The target was a type II secretion system protein from an unclassified Synechococcus, possibly a single domain of it.

Target sequence: MISSVILASAVTMSVQLSNSTVNGMQRMDQRARVDSAMAAHMEKIRDRAFEHLCIQGCDDSQLTQQLKYDLSKLKPLCETNSLGSSLVTGLQDTTRYNEDLTIPFNIKNKLETAGSTSSVTSVTITPIIIPTRNQINVTLSAGDTGQSVSTSIVPHAQGWCR

Starting minibinder sequence: SEELLREAQRELERFFRRLMRELRRRLREIAEEGDGDDDEVEEAKEDAVWDAIIELQKFVVKLLKRLKNPAQRKRLIKMADRYFRAIEEELDNN

Predicted structure:
Amino acid sequence: MISSVILASAVTMSVQLSNSTVNGMQRMDQRARVDSAMAAHMEKIRDRAFEHLCIQGCDDSQLTQQLKYDLSKLKPLCETNSLGSSLVTGLQDTTRYNEDLTIPFNIKNKLETAGSTSSVTSVTITPIIIPTRNQINVTLSAGDTGQSVSTSIVPHAQGWCR
Amino acid sequence: SEELLREAQRELERFFRRLMRELRRRLREIAEEGDGDDDEVEEAKEDAVWDAIIELQKFVVKLLKRLKNPAQRKRLIKMADRYFRAIEEELDNN
């Protein structure tokens, strides 16, 4: 009687600890996947900011600085301090890039539990992009996990404003 | 071939000579119409130089589309870089 109660209690506590450990690992994995997705999306935004107003590929080491960016488009944007708004339009361009970087997107989050079929949940990441003069302020938020990242990005073409 | 580069270089030289002549004429007109050294005259001169740089950029980009050989593109770019610097120096000389 007493040995059976002790064994049953030990098995019950072992199952509860295993479930808590698995749930903790899955939450850590979820947060890591969200962090990775936010970093990747931010890099896409930075890449597009670097390419904004490019004529021939801005990473071409053969081009001098006066040949990298479209100065005829840049000049009025510099004069009106609207390069940030112009960049937001470039972030929304699906013709050249096939992706609008300003809209919410989902990532899949795998949840595996012992002895059962896992379910896949989505975590939505929402960009908030505010143009301010010749830069943008970017915030990426994942409301489901409470994660957020914010930064300011200046398009590289701004360096050629006169 | 080398003929493509030489052709592009001749076109660039002719374009630059015309561009520089027009820029110098415009800078002279700005100086003659101004009241001396006020900020409006300097802004107009900077704008004229800016416009000339834009025109040269457009022309060089067009020429570069015709040259596929990387060494030929590099040589034309070096020639264009000298011309960009010459245009910028017109502002310092006025």
């Amino acid at each position: 009687m007493i040995s059976s109660v002790i064994l049953a209690s030990a098995v019950t506590m072992s199952v509860q600890l295993s479930n808590s450990t698995v749930n903790g690992m899955q939450r850590m994995d979820q947060r890591a996947r969200v962090d990775s997705a936010m970093a990747a999306h931010m890099e896409k935004i930075r890449d597009r900011a670097f390419e904004h107003l490019c004529i021939q590929g801005c990473d071409d080491s053969q081009l001098t600085q006066q040949l990298k960016y479209d100065l005829s488009k840049l000049k009025p944007l510099c004069e009106t301090n609207s390069l940030g708004s112009s960049l937001v339009t470039g972030l929304q361009d699906t013709t050249r890039y096939n992706e609008d970087l300003t809209i919410p997107f989902n990532i899949k989050n795998k949840l595996e539990t012992a002895g059962s079929t896992s379910s896949v949940t989505s975590v939505t990441i929402t960009p908030i992009i505010i143009p301010t003069r010749n830069q943008i302020n970017v915030t990426l938020s994942a409301g489901d996990t409470g994660q957020s990242v914010s930064t300011s990005i200046v398009p590289h073409a701004q360096g050629w404003c006169r | 071939s080398e003929e493509l580069l030489r052709e592009a270089q001749r076109e660039l030289e002719r374009f630059f000579r015309r561009l520089m002549r027009e820029l110098r004429r415009r800078l002279r007109e700005i100086a003659e119409e101004g009241d001396g050294d006020d900020d409006e005259v300097e802004e107009a001169k900077e704008d004229a130089v800016w416009d000339a740089i834009i025109e040269l950029q457009k022309f060089v980009v067009k020429l570069l589309k015709r040259l596929k050989n990387p060494a030929q593109r590099k040589r034309l770019i070096k020639m264009a870089d000298r011309y960009f610097r010459a245009i910028e120096e017109e502002l310092d000389n006025n």

Each effect reported here was computed from a predicted structure of the interface, so neither structures nor outcomes were measured.

## Mutant 1: Glu40

The first mutant had alanine in place of Glu40, a residue on helix 2 of the binder that made no consistent contact with the target. Predicted binding was essentially unchanged, and the starting design remained the parent. Ala40 did not engage the target either, so the lost charge probably mattered little to the interface.

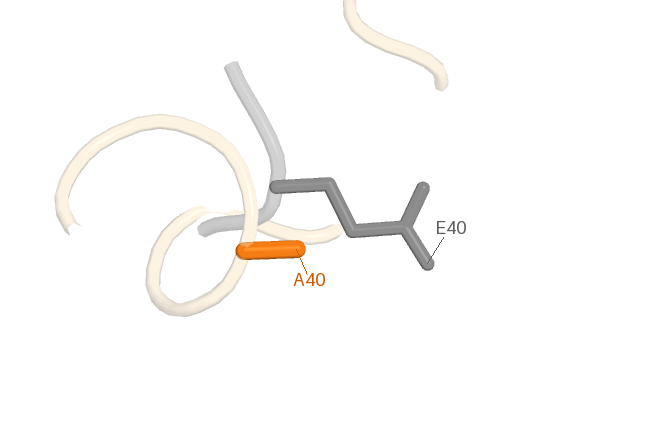
Alanine (orange) in place of binder Glu40 (gray), with no target residue (blue in the close-ups) near enough to be drawn. Dashes in these pictures mark polar contacts in a single prediction; only those that persist from model to model count as bonds in the text.

## Mutant 2: Gln57 and Lys74

The binder received serine in place of Gln57 on helix 2 and histidine in place of Lys74 on helix 3. Gln57 had rested against target Ile55 and Leu71 and formed hydrogen bonds to the backbone of target Gln66, Tyr69 and Leu71. Lys74 had only grazed target Gln62.

The mutant ranked far lower than the parent and was dropped. It could not be placed on the target with confidence, leaving its contacts unknown. Serine was probably too short to make glutamine's backbone hydrogen bonds, although this mutant alone could not separate the two mutations.

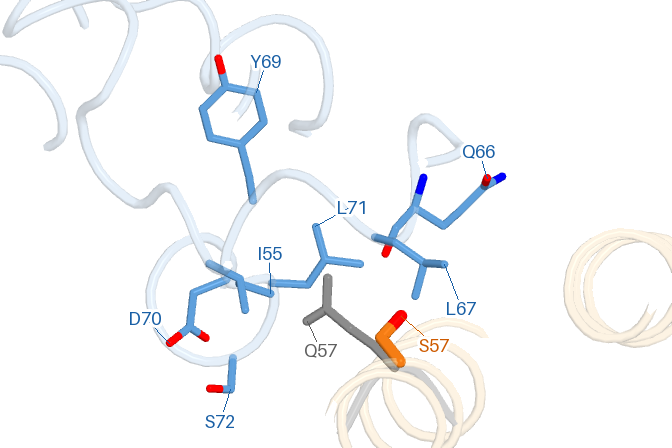
Serine in place of binder Gln57, overlaid on the parent's pose, with target residues including Ile55, Gln66, Tyr69 and Leu71.

## Mutant 3: Glu46 and Ile53

Helix 2 of the binder took methionine in place of Glu46 and leucine in place of Ile53. Glu46 had had no lasting contact with the target, and Ile53 had lightly brushed target Leu71 and Arg162.

Predicted binding improved, and this mutant became the parent. Met46 had no regular partner, and Leu53 only skimmed target Leu71. The gains appeared elsewhere: binder Trp50 now also lay against target Leu74 and Cys78, and binder Arg73 formed a salt bridge with target Asp60. The pair may have let the helices settle more closely against the target, but neither mutation could be credited alone.

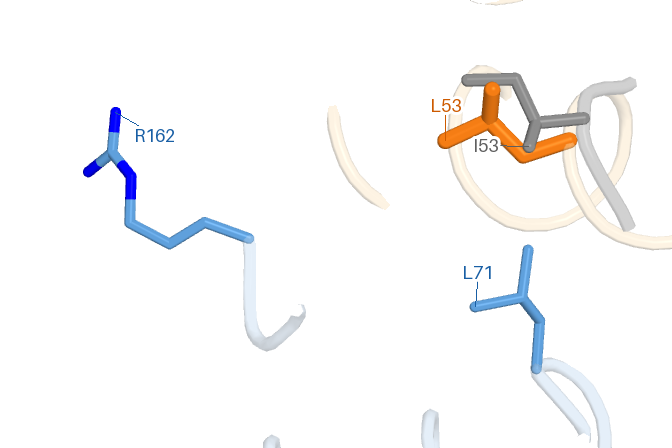
Leucine in place of binder Ile53, with target Leu71 and Arg162.

## Mutant 4: Asp38

This mutant carried glutamate in place of Asp38, a helix 2 residue of the binder with no stable target contact. It ranked about level with the parent and was not kept. Glu38 likewise found no partner, which suggested that lengthening an acidic side chain here gave the target nothing new.

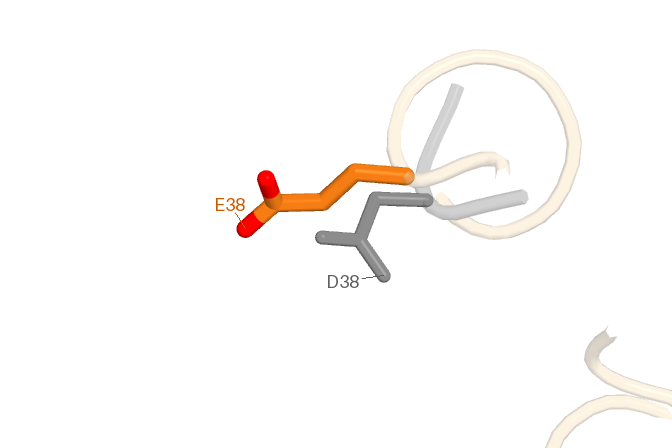
Glutamate in place of binder Asp38, with no target residue close enough to show.

## Mutant 5: Gln57

Asparagine was put in place of binder Gln57, which had touched target Ile55 and Leu71 and hydrogen bonded to the main chain of target Gln66, Tyr69 and Leu71. The mutant was predicted to bind far more weakly, and the parent stayed.

No reliable bound arrangement emerged. Asparagine offers the same amide as glutamine on a side chain shorter by one methylene group. The amide therefore seemed to need its full reach, plausibly because backbone partners cannot swing toward it as side chains can.

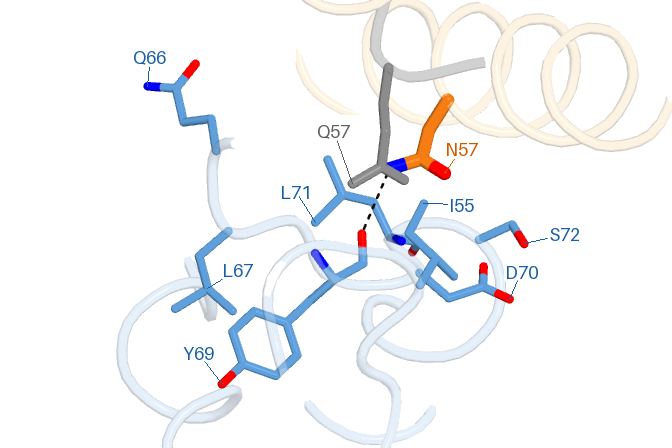
Asparagine in place of binder Gln57, with target residues including Ile55, Gln66, Tyr69 and Leu71.

## Mutant 6: Trp50 and Gln57

The mutations were leucine in place of Trp50 and aspartate in place of Gln57, both on binder helix 2. The tryptophan had covered target Leu71, Leu74, Lys75, Cys78 and Cys161. The glutamine had bonded to the target backbone at Gln66, Tyr69 and Leu71 while leaning on Ile55 and Leu71.

Predicted binding was greatly reduced, and neither mutation was carried forward. The modelled complex was too uncertain for contacts to be read. Aspartate is short, charged and unable to donate a side-chain hydrogen bond, while leucine covers less surface than an indole ring. Either could have contributed, so the cost of losing Trp50 by itself remained unknown.

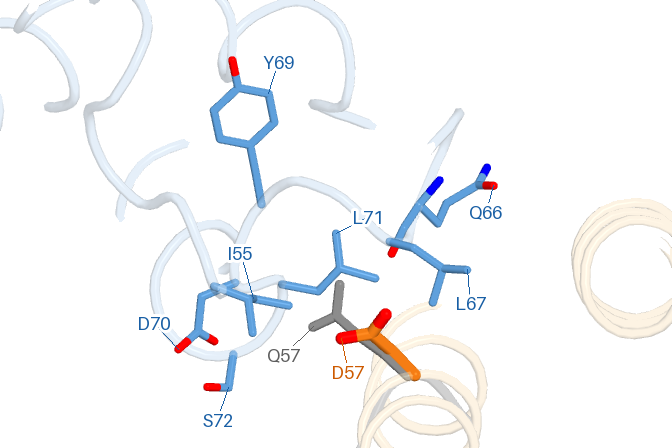
Aspartate in place of binder Gln57, superimposed on the parent's pose, with target residues including Gln66, Tyr69 and Leu71.

## Mutant 7: Arg85

Aspartate went in place of Arg85 on binder helix 3, where the arginine had made no persistent contact with the target. The ranking hardly moved, and the parent was retained. Asp85 also stayed free of the target, though binder Ile77 picked up a contact with target Thr64. Tolerance of a full charge reversal suggested that position 85 contributed little to the interface.

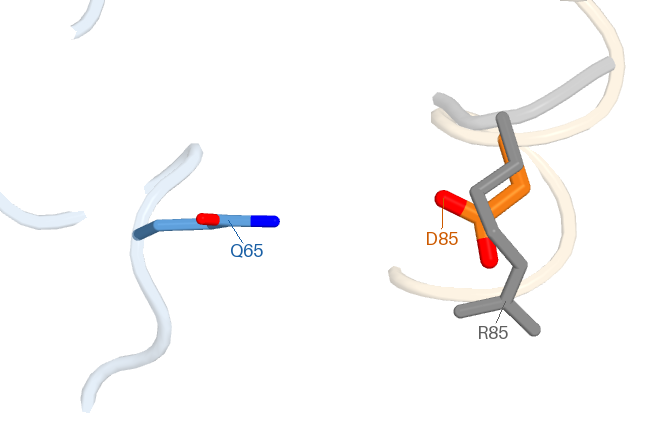
Aspartate in place of binder Arg85, with target Gln65.

## Mutant 8: Gln57

Serine in place of binder Gln57 was now the sole mutation. In the parent, the glutamine still met target Ile55 and Leu71 and bonded to the backbone of target Gln66, Tyr69 and Leu71. The mutant ranked far worse and was discarded.

Its position on the target could not be predicted reliably. Serine was thus enough to cause a large loss without the histidine of mutant 2. As with asparagine, a polar group apparently could not do the job from a shorter side chain.

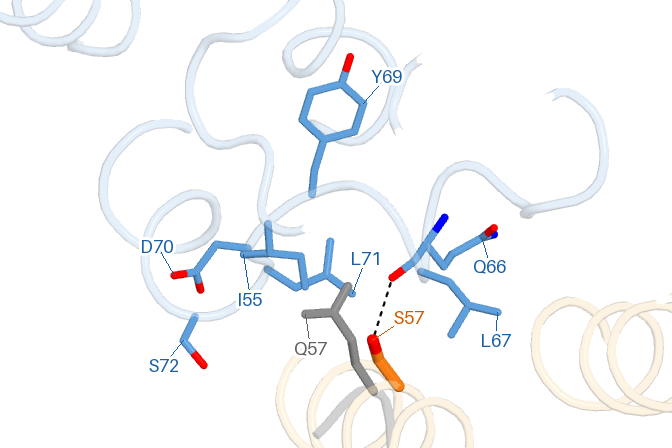
Serine in place of binder Gln57, with target residues including Ile55, Gln66, Tyr69 and Leu71.

## Mutant 9: Ile54

This mutant had valine in place of Ile54, which sat on binder helix 2 against Leu71, Ser72 and Lys75 of a target helix. The mutation was expected to reduce affinity and was not adopted.

Val54 still reached target Leu71 and Ser72 but no longer Lys75. Contacts also disappeared between binder Trp50 and target Cys78 and between binder Val61 and target Ile55, as did the backbone hydrogen bond from binder Pro70 to target Gln62. Isoleucine's extra carbon probably filled space that helped seat the wider interface.

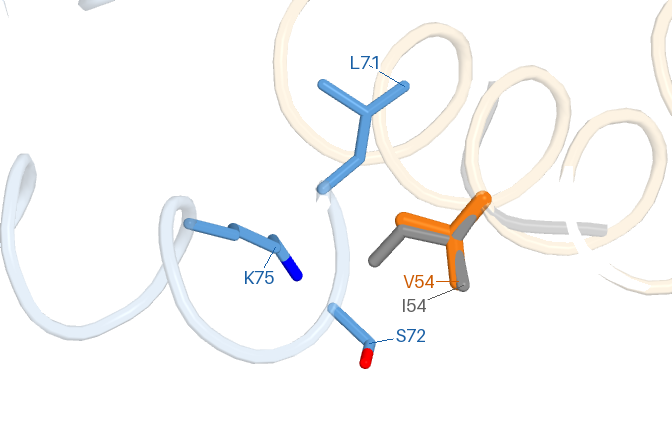
Valine in place of binder Ile54, with target Leu71, Ser72 and Lys75.

## Mutant 10: Val61

Leucine was introduced in place of Val61 on binder helix 2, where the valine had touched target Ile55. The mutant was predicted to bind more tightly and became the new parent.

Leu61 kept the contact with target Ile55 and extended to target Leu63 and Leu67. Binder Arg73 also gained a hydrogen bond to target Gln62. The longer side chain likely covered more of the hydrophobic patch formed by these target loop residues, shielding it from water.

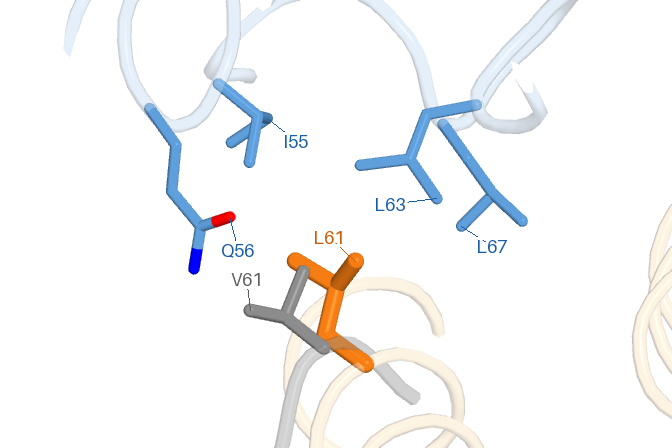
Leucine in place of binder Val61, with target Ile55, Gln56, Leu63 and Leu67.

## Mutant 11: Asp81 and Glu88

Binder helix 3 received glycine in place of Asp81 and lysine in place of Glu88. Asp81 had made only glancing contact with target Gln65 and Gln66. Glu88 had formed a hydrogen bond to target Gln66 and a salt bridge with target Arg162.

Predicted binding stayed about the same, so the parent was kept. Gly81 just reached target Gln66, and Lys88 merely brushed target Trp160. A contact that binder Met46 had by then made with target Arg162 was also lost. The contacts did not explain why the ranking held, but the salt bridge appeared dispensable, at least alongside the glycine.

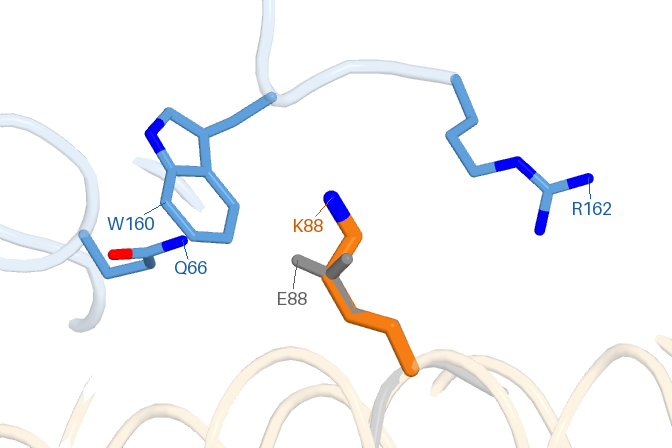
Lysine in place of binder Glu88, with target Gln66, Trp160 and Arg162.

## Mutant 12: Glu88

Aspartate in place of binder Glu88 shortened the side chain that had hydrogen bonded to target Gln66 and paired with target Arg162. This mutant ranked higher and took over as the parent.

Asp88 kept the salt bridge but gave up the hydrogen bond, and binder Leu53 now rested against target Arg162. Since the lysine-containing mutant had lost the bridge at no evident cost, charge alone was an unlikely explanation. The shorter acid may instead have held the arginine where it could fit better against binder helix 2.

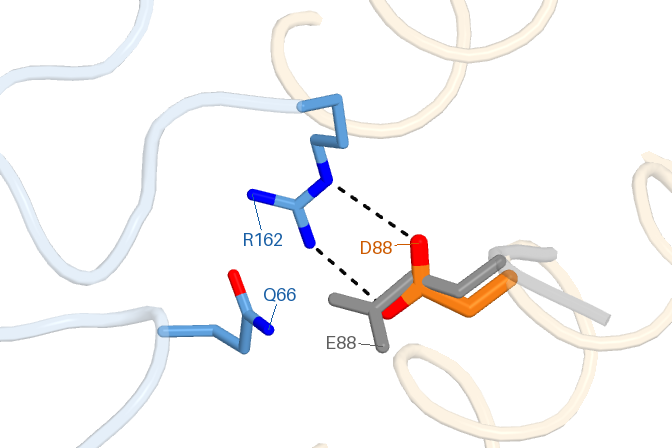
Aspartate in place of binder Glu88, with target Gln66 and Arg162.

## Mutant 13: Phe84

The mutation was glutamine in place of Phe84 on binder helix 3, whose ring had lain against target Gln66 and Leu67. Predicted binding was reduced, and the phenylalanine was retained.

Gln84 touched target Gln66 but not Leu67. Binder Gln57 gained contact with target Leu67 while losing its hydrogen bond to the backbone of target Gln66. The aromatic ring probably suited the leucine better than a polar amide did, and it may also have steadied the target loop where binder Gln57 bonded to it.

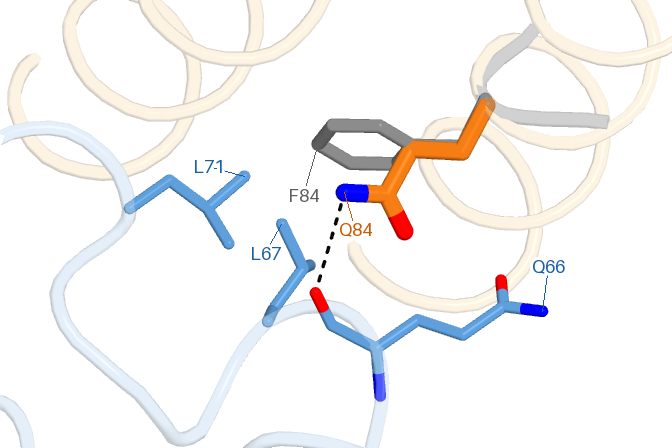
Glutamine in place of binder Phe84, with target Gln66, Leu67 and Leu71.

## Mutant 14: Leu53

Glutamine was tried in place of Leu53, which had leaned on target Arg162 from binder helix 2. The mutant ranked much like the parent and did not replace it. Gln53 preserved the contact, suggesting that a polar side chain of similar size could lie beside the arginine as readily as a hydrophobic one.

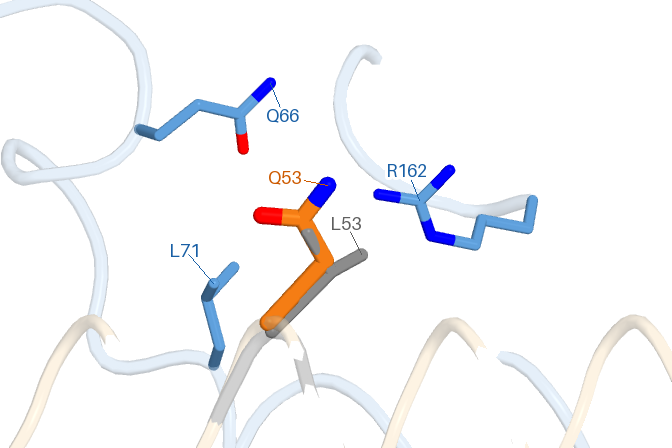
Glutamine in place of binder Leu53, with target Gln66, Leu71 and Arg162.

## Mutant 15: Met46 and Arg73

The binder carried isoleucine in place of Met46 on helix 2 and histidine in place of Arg73 on helix 3. Met46 had contacted target Arg162, while Arg73 had made a salt bridge with target Asp60 and a hydrogen bond to target Gln62.

Together the mutations were expected to reduce affinity, and both were dropped. Ile46 still met target Arg162, but His73 had no regular target partner. Binder Leu61 lost target Leu63, and binder Pro70 lost its backbone hydrogen bond to target Gln62. New contacts from binder Gln57 to target Ile55, and from binder Ile77 and Asp81 to target Thr64, evidently did not compensate. Histidine, shorter than arginine and mostly neutral, seemed the likelier cause, although it was not tested alone.

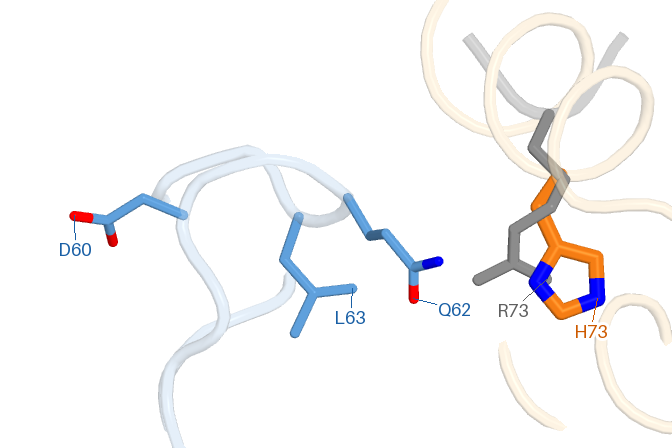
Histidine in place of binder Arg73, with target Asp60, Gln62 and Leu63.

## Mutant 16: Gln57

This mutant had alanine in place of binder Gln57, which had sat against target Leu71 and hydrogen bonded to the backbone of target Gln66, Tyr69 and Leu71. Predicted binding fell sharply, and the parent stood. No trustworthy placement on the target was obtained. Alanine's methyl group cannot form hydrogen bonds, so the result fitted the view that glutamine anchored the binder to the target backbone.

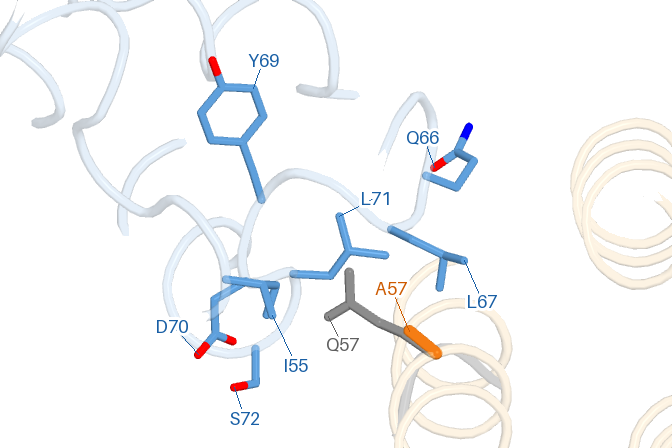
Alanine in place of binder Gln57, overlaid on the parent's pose, with target residues including Ile55, Gln66, Tyr69 and Leu71.

## The resulting design

The best design overall was mutant 12, with methionine in place of Glu46, leucine in place of Ile53, leucine in place of Val61 and aspartate in place of Glu88. It ranked far higher than the starting design, and its interface was predicted with confidence.

Final sequence: SEELLREAQRELERFFRRLMRELRRRLREIAEEGDGDDDEVEEAKMDAVWDALIELQKFVLKLLKRLKNPAQRKRLIKMADRYFRAIDEELDNN

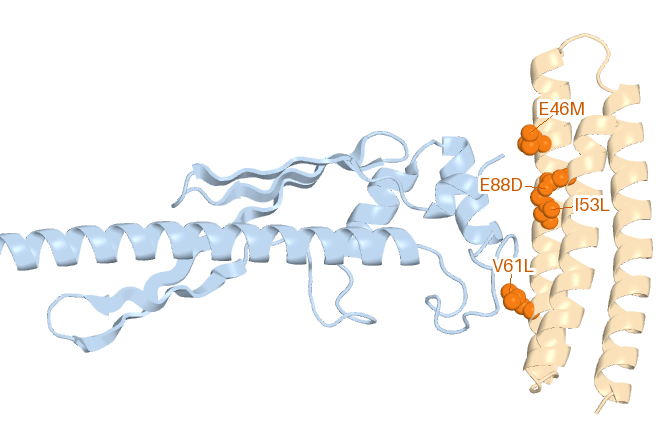
The whole final complex, with the target in pale blue, the binder in pale orange and the side chains that differ from the start as orange spheres.

## What the target wanted from a binder

Above all, the predictions favored glutamine at binder position 57, with its amide reaching the backbone of target Gln66, Tyr69 and Leu71. Around it they favored ample hydrophobic side chains on the binder: isoleucine at 54 against the target helix, leucine at 61 against target Ile55 and Leu63, and phenylalanine at 84 against target Gln66 and Leu67. Binder Trp50 covered a broad patch that included target Leu71, Leu74, Cys78 and Cys161, though its contribution was never isolated.

Among charged residues, the predictions preferred aspartate to glutamate at binder position 88, opposite target Arg162. Less certainly, they favored arginine at 73, opposite target Asp60 and Gln62. Binder Asp47 and Asp51 paired with target Lys75 but were not varied. Binder positions 38, 40 and 85 tolerated the mutations tried, and 53 accepted glutamine as well as leucine.

The predictions argued most strongly against any shorter residue at binder position 57, even asparagine. They also disfavored valine at 54 or 61, a polar amide for the ring at 84, and probably histidine at 73.